# Designing a minibinder for a bacterial ATPase

Target, a bacterial ATPase: MLSLVDKIVSLEKEADSIVDEAHTRSKSILKSADEDFALYRDRMTADIEARLARFKAETEKHFEESLARASQKHAERLRALSGLGEEFTVLQVNKILDRFHNW

Starting binder: SRLEYIKKLLIEMDKILFSIEVNQLAFNPKWAILQEALNILSDPEKGAPPGIKIEIKKDKKKVRKAMRKLAKENKKSLKKGYKKLAKTAKKL

A model of the two together, with the target as the first chain:
Amino acid sequence: MLSLVDKIVSLEKEADSIVDEAHTRSKSILKSADEDFALYRDRMTADIEARLARFKAETEKHFEESLARASQKHAERLRALSGLGEEFTVLQVNKILDRFHNW
Amino acid sequence: SRLEYIKKLLIEMDKILFSIEVNQLAFNPKWAILQEALNILSDPEKGAPPGIKIEIKKDKKKVRKAMRKLAKENKKSLKKGYKKLAKTAKKL
């Protein structure tokens, strides 16, 4: 036969257990949220880096192609300038001066 | 001869113009890459937790600073190139 005191002590122990479980569950939720946050950051970072790397590679390829074309055009102009007579030399001076004024 | 002198000046001027063109060709992809970095960073910023939003905003600020530096360097490079061209053109 349980006394009134025994029943009160039993209820207090149950209440303490409920509070302890709530604290443990709260800590577990916070840990899980930290892990989810870190995973989100890692996925986001990897996605950003992959997209930027792809864009950079494509852009640098286009630059290299443009530079190659500009270099070839420049070499052709140098050869043409070396072979100019007086009439064409005056024309090229005017073309260069026009680029100077419009640039 | 006068013709040879003029040809030499034309070649020098064309080399200066080519250098200016190469610098501009090199500037454009660097600018485009930095601008795309801002665009890519903006996508996850909208849905990100507050701590991640702060990190993204710091990265965007760094990109904007790099863009300002790049623009300033490009402006200086263009001014220097045109000044050199003008000096050579006066010899004509």
């Amino acid at each position: 036969m349980l006394s009134l005191v025994d029943k009160i002590v039993s209820l207090e122990k149950e209440a303490d257990s409920i509070v302890d479980e709530a604290h443990t569950r709260s800590k577990s939720i916070l840990k899980s949220a930290d892990e989810d946050f870190a995973l989100y950051r890692d996925r986001m970072t990897a996605d950003i880096e992959a997209r930027l790397a792809r864009f950079k590679a494509e852009t640098e390829k286009h630059f290299e192609e443009s530079l190659a074309r500009a270099s070839q055009k420049h070499a052709e102009r140098l050869r043409a300038l070396s072979g100019l007579g007086e009439e064409f030399t005056v024309l090229q001076v005017n073309k260069i001066l026009d680029r100077f004024h419009n640039w | 001869s006068r013709l040879e002198y003029i040809k030499k000046l034309l070649i020098e001027m064309d080399k200066i113009l080519f250098s200016i063109e190469v610098n501009q060709l090199a500037f454009n992809p660097k600018w485009a890459i930095l601008q795309e970095a801002l665009n890519i960073l903006s996508d996850p910023e909208k849905g990100a937790p507050p701590g991640i939003k702060i990190e993204i905003k710091k990265d965007k600020k760094k990109v904007r600073k790099a863009m300002r530096k790049l623009a300033k360097e490009n402006k200086k490079s263009l001014k220097k190139g045109y000044k050199k061209l003008a000096k050579t053109a006066k010899k004509l």

All structures and outcomes here are computed rather than measured, with each effect drawn from a comparison of predicted interfaces.

## Round 1: L25F + A37V + L78F + Y82E

In the binder's first helix, L25 touches target F63 and S66, and A37 touches target L52. L78 and Y82, in its second helix, make no steady contact. Is this variant predicted to be the better binder?

Prediction: No, it comes out worse.

F25 adds target L67 and A70, but binder V22 loses L67 and binder A26 loses F63. The ring may crowd its neighbours, though the other swaps could also be responsible.

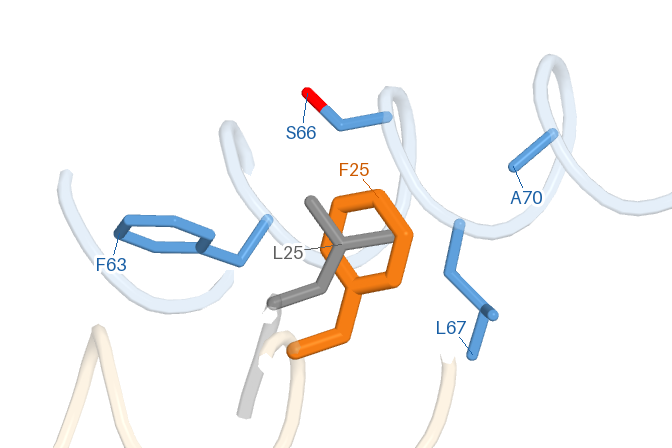
L25F beside target F63, S66, L67 and A70, with the old side chain gray, the new one orange and the target's residues blue. Dashes in these pictures mark polar contacts in a single prediction; the discussion ignores those that don't recur across predictions.

## Round 2: I6V + L25R + E36G + Y82H

Binder L25 rests on target F63 and S66, and E36 on target F55, while I6 and Y82 have no steady partner. What happens to binding?

Prediction: It probably deteriorates.

R25 hydrogen-bonds to target S66 but leaves F63. G36 only grazes target F55, which binder A32 and I33 also lose. V6 and H82 reach target T89 and W103, but this may not repay the lost aromatic packing.

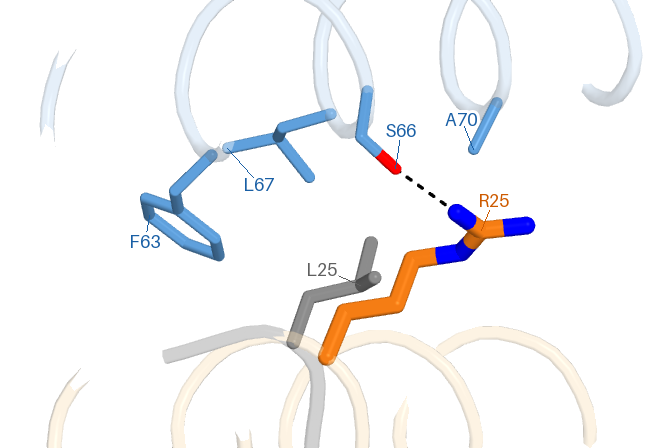
L25R with target F63, S66, L67 and A70.

## Round 3: P44K

Binder P44, at the end of the first helix, touches target M44. Is lysine expected to increase affinity?

Prediction: Yes, an increase is expected, and this becomes the working design.

K44 keeps target M44, adds I48 and forms a salt bridge with D47, while binder G47 gains a backbone hydrogen bond to target Y40. A long chain with a charged tip seems to suit this partly greasy, partly acidic patch, despite the like charge of target R51 nearby.

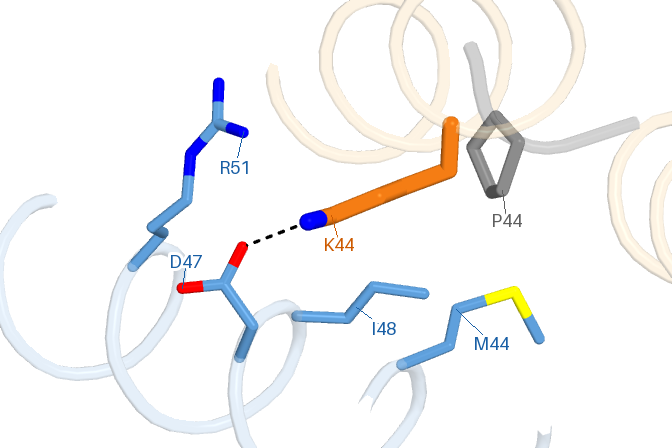
P44K with target M44, D47, I48 and R51.

## Round 4: A26N

Binder A26 lies against target F63. Would asparagine be preferred here?

Prediction: No, neither version is expected to bind better, so alanine stays.

N26 touches the same ring, and its amide apparently finds no polar partner on the target.

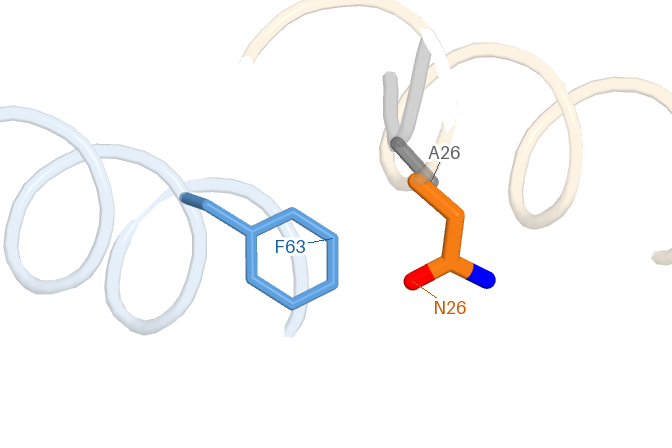
A26N with target F63, the old binder overlaid on the new pose.

## Round 5: I40L

Binder I40 nestles among target I48, R51 and L52. What does leucine do to the interaction?

Prediction: Nothing notable; the modelled interaction holds, and isoleucine stays.

L40 keeps the same partners, as suits an equally large hydrophobic residue. Binder D43 loses its salt bridge to target R51 at no evident net cost.

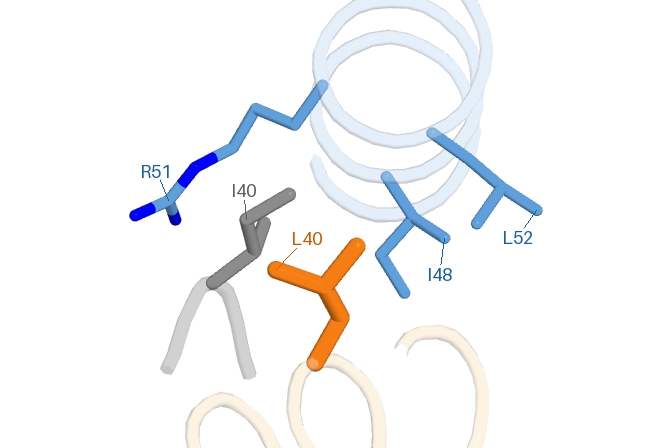
I40L with target I48, R51 and L52.

## Round 6: L3F + P29A + K44Y + E73A

Binder L3 touches target F88, P29 touches target F63, and K44 spans target M44, D47 and I48. Binder E73 has no steady contact. Is this variant predicted to bind better?

Prediction: Yes, and all these swaps enter the working design.

F3 and A29 keep their partners. So does Y44, with a hydrogen bond to target D47 replacing the salt bridge and no positive charge beside target R51. That may help, as may removing a proline from mid-helix, but no swap can be credited individually.

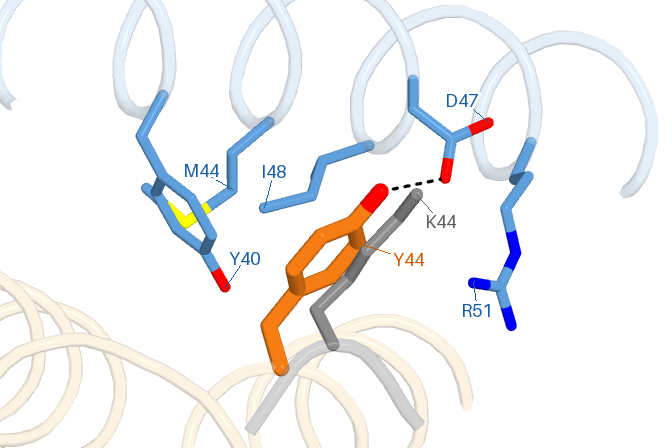
K44Y with target Y40, M44, D47, I48 and R51.

## Round 7: F3I + E21Q + N28S + R68K

Binder F3 meets target F88, and E21 brushes target A70. N28 and R68 make no steady contact. What happens to binding?

Prediction: It probably stays level, and the working design stands.

I3 loses target F88, while the other positions remain marginal. This suggests that the contact at the binder's tip contributes little.

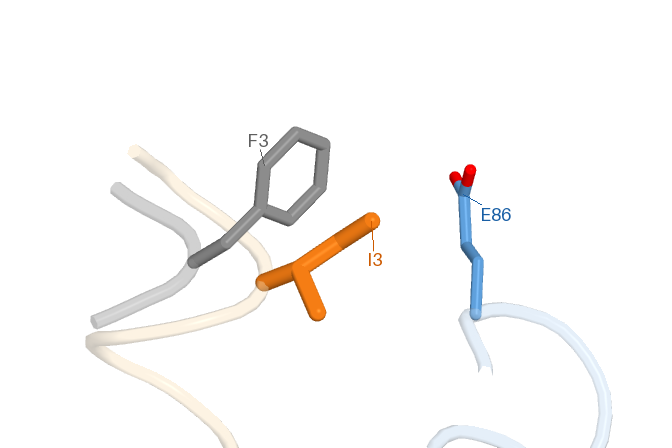
F3I with target E86, the old binder overlaid on the new pose.

## Round 8: L10N + D14L + A26Q + E36P

Binder L10 touches target L81, and D14 hydrogen-bonds to target H74 and forms a salt bridge with R77. A26 and E36 lie on target F63 and F55. Is affinity expected to increase?

Prediction: No, a decrease is expected.

L14 touches target R77, L78 and L81 but cannot make aspartate's polar bonds, and N10 nearly lets go of L81. Q26 and P36 keep their partners, yet binder A32 and I33 lose target F55, perhaps because proline distorts the helix. Any of these losses could matter.

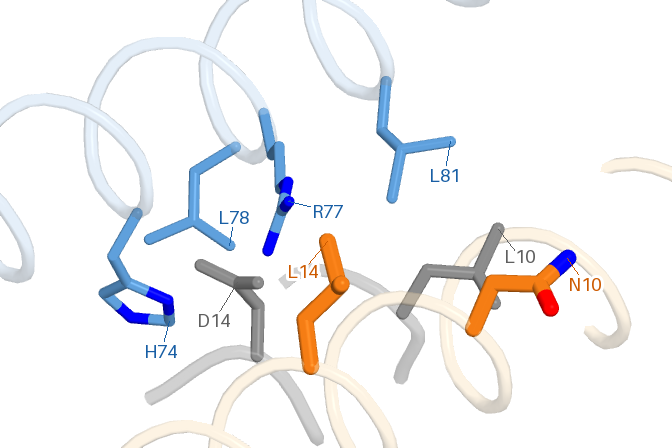
D14L and L10N with target H74, R77, L78 and L81.

## Round 9: E55D

Binder E55, in the second helix, forms a salt bridge with target R41. Would aspartate be preferred?

Prediction: No, neither is predicted to bind better, so glutamate stays.

D55 keeps the bridge, probably because the flexible arginine accommodates a shorter acid.

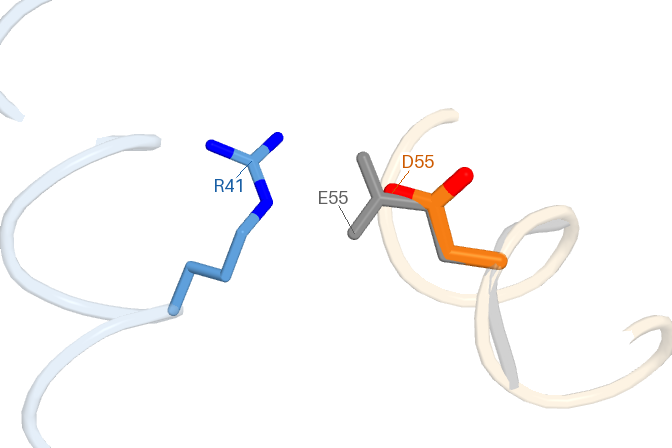
E55D with target R41, the old binder overlaid on the new pose.

## Round 10: I40L

In the current working design, binder I40 touches target I48 and R51. What does leucine do in this setting?

Prediction: The interaction is expected to hold much as before, and the swap is not kept.

L40 adds target L52, while binder D43 again loses its bridge to target R51. The two isomers appear interchangeable here.

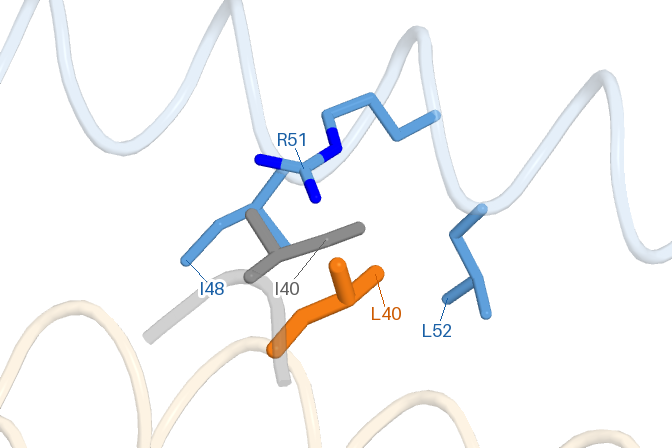
I40L with target I48, R51 and L52.

## Round 11: K7W + K15Y + A29Y + I33Y

Binder K7 touches target S82, and K15 grazes target H74. A29 sits on target F63, and I33 on target F55, K56 and T59. Is this variant predicted to be the better binder?

Prediction: No, it comes out worse.

W7 spreads over target L81, S82 and G85, hydrogen-bonding to the L81 backbone. Y29 adds target T59 and E60, and Y15 remains marginal. Y33, however, gives up target F55 and T59 for L52. Bulky rings may fit poorly where the helices run close together.

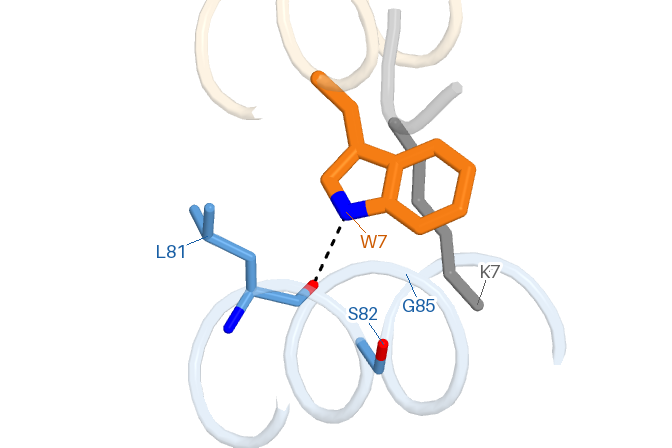
K7W with target L81, S82 and G85.

## Round 12: K15F

Binder K15 only skims target H74. What happens to binding with phenylalanine here?

Prediction: It probably stays level, so lysine remains.

F15 makes equally faint contact, suggesting that this position lies too far to the side for a ring to help.

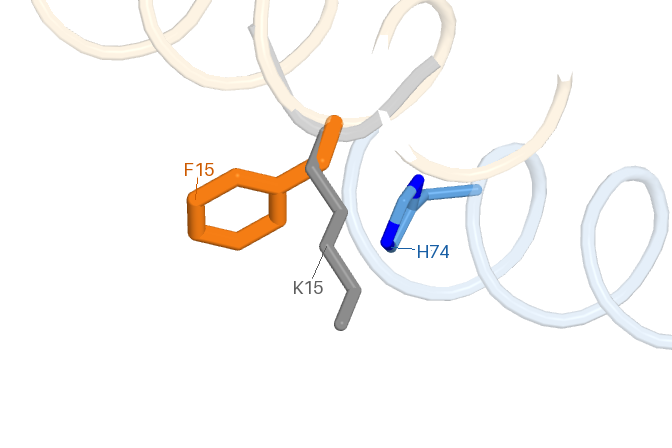
K15F with target H74, the old binder overlaid on the new pose.

## Round 13: D43E

Binder D43 forms a salt bridge with target R51. Is glutamate expected to increase affinity?

Prediction: No change is expected, and aspartate stays.

E43 makes the same bridge, so the extra length seems to offer nothing.

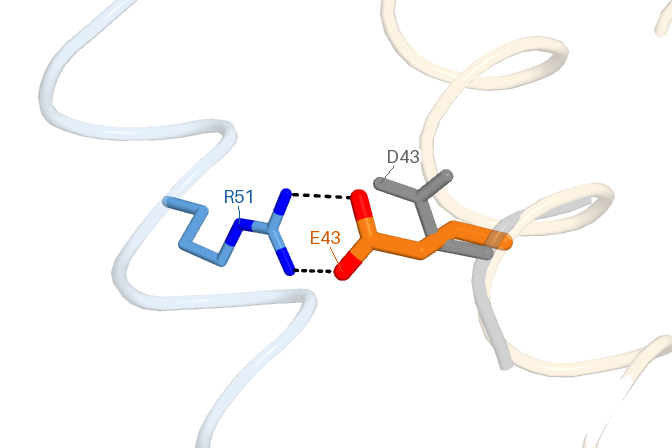
D43E with target R51.

## Round 14: K7E + F18L + A32R + Y44F

Binder K7 touches target S82, F18 covers target A70, S71 and H74, and A32 meets target F55. Y44 lies across target M44, D47 and I48, hydrogen-bonding to D47. Would this variant be preferred?

Prediction: No, the working design is predicted to bind far better.

F44 lacks the hydroxyl that bonded to target D47, L18 loses target S71, and E7 makes only faint contact, though R32 keeps target F55. The binder's loop also loses contacts with target F37 and Y40. Weakening several sites at once may explain the large drop.

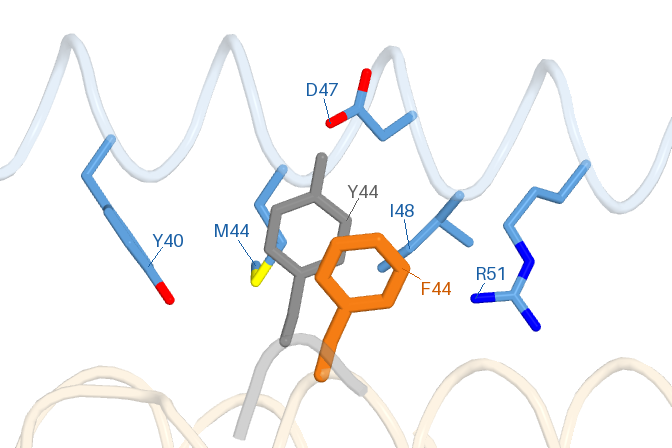
Y44F with target Y40, M44, D47, I48 and R51.

## Round 15: E21S

Binder E21 brushes target A70. What does serine do to the interaction?

Prediction: Nothing notable in the model, so glutamate stays.

S21 has no steady target contact, and there was probably little to lose.

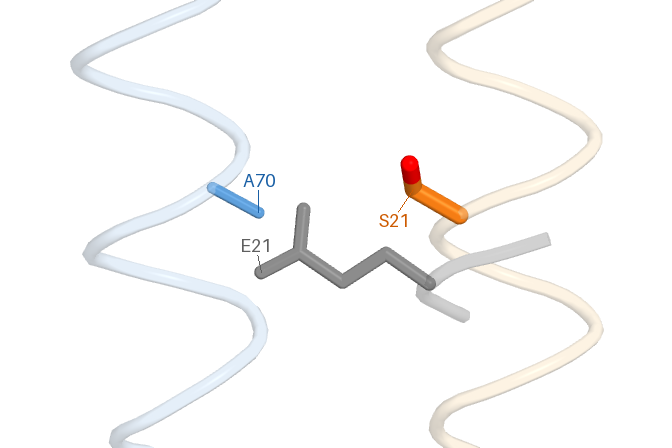
E21S with target A70.

## Round 16: A26M + I33V + I52R + I56M

Binder A26 touches target F63, and I33 touches target F55, K56 and T59. In the second helix, I52 sits against target Y40, R41 and M44, and I56 against M44. Is this variant predicted to bind better?

Prediction: No, it comes out worse and is set aside.

M26, V33 and M56 keep their partners. R52 loses most of isoleucine's contacts, and binder E55 loses its bridge to target R41. A positive charge beside that arginine is a plausible cause, though it is not tested alone.

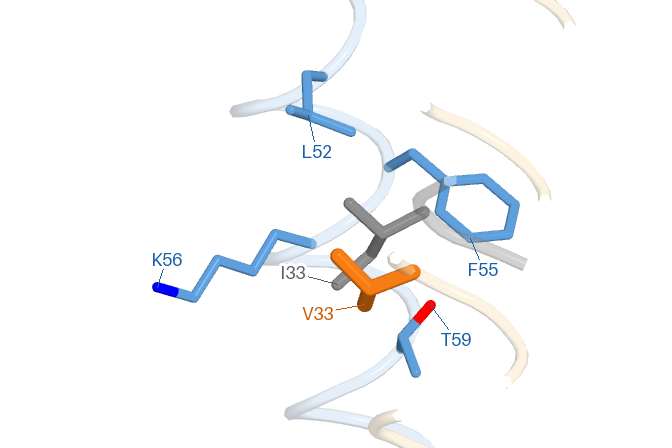
I33V with target L52, F55, K56 and T59.

## The final design

The best design comes from round 6. It differs from the start by L3F + P29A + P44Y + E73A and is predicted to bind better, with a confidently modelled interface.

Final binder: SRFEYIKKLLIEMDKILFSIEVNQLAFNAKWAILQEALNILSDYEKGAPPGIKIEIKKDKKKVRKAMRKLAKANKKSLKKGYKKLAKTAKKL

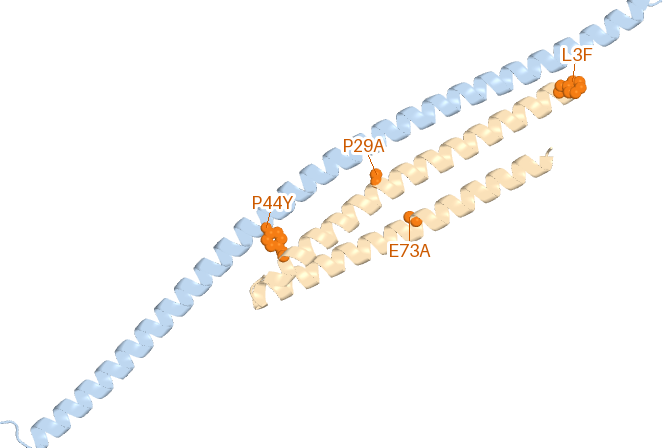
The final complex, target pale blue and binder pale orange, with side chains that differ from the start as orange spheres.

## What does this target want from a binder?

The predictions favor a long helix laid along the target's helical face. Binder L10 and I11 cover target L81, F18 covers A70, S71 and H74, and V22 meets L67. Around target F63 and F55, the favored design uses small or aliphatic side chains: binder L25, A26, A29, A32 and I33. Position 40 takes isoleucine or leucine, and hydrophobic I52 and I56 on the second helix flank target M44.

Binder position 44 gives the only gain traced to a single swap. It appears to want a long side chain that covers target M44 and I48 and bonds to D47, as lysine and tyrosine do. Acids at binder positions 14 and 55 pair with target R77 and R41. Either acid serves at 55 or 43, though the bridge from 43 seems dispensable, and swaps at 15 and 21 change little.

The predictions lean against bulky rings at binder positions 25, 29 and 33, glycine or proline at 36, arginine at 25 or 52, a smaller residue at 18, and removing the polar group at 14 or 44. Each of these warnings is an inference from swaps made together.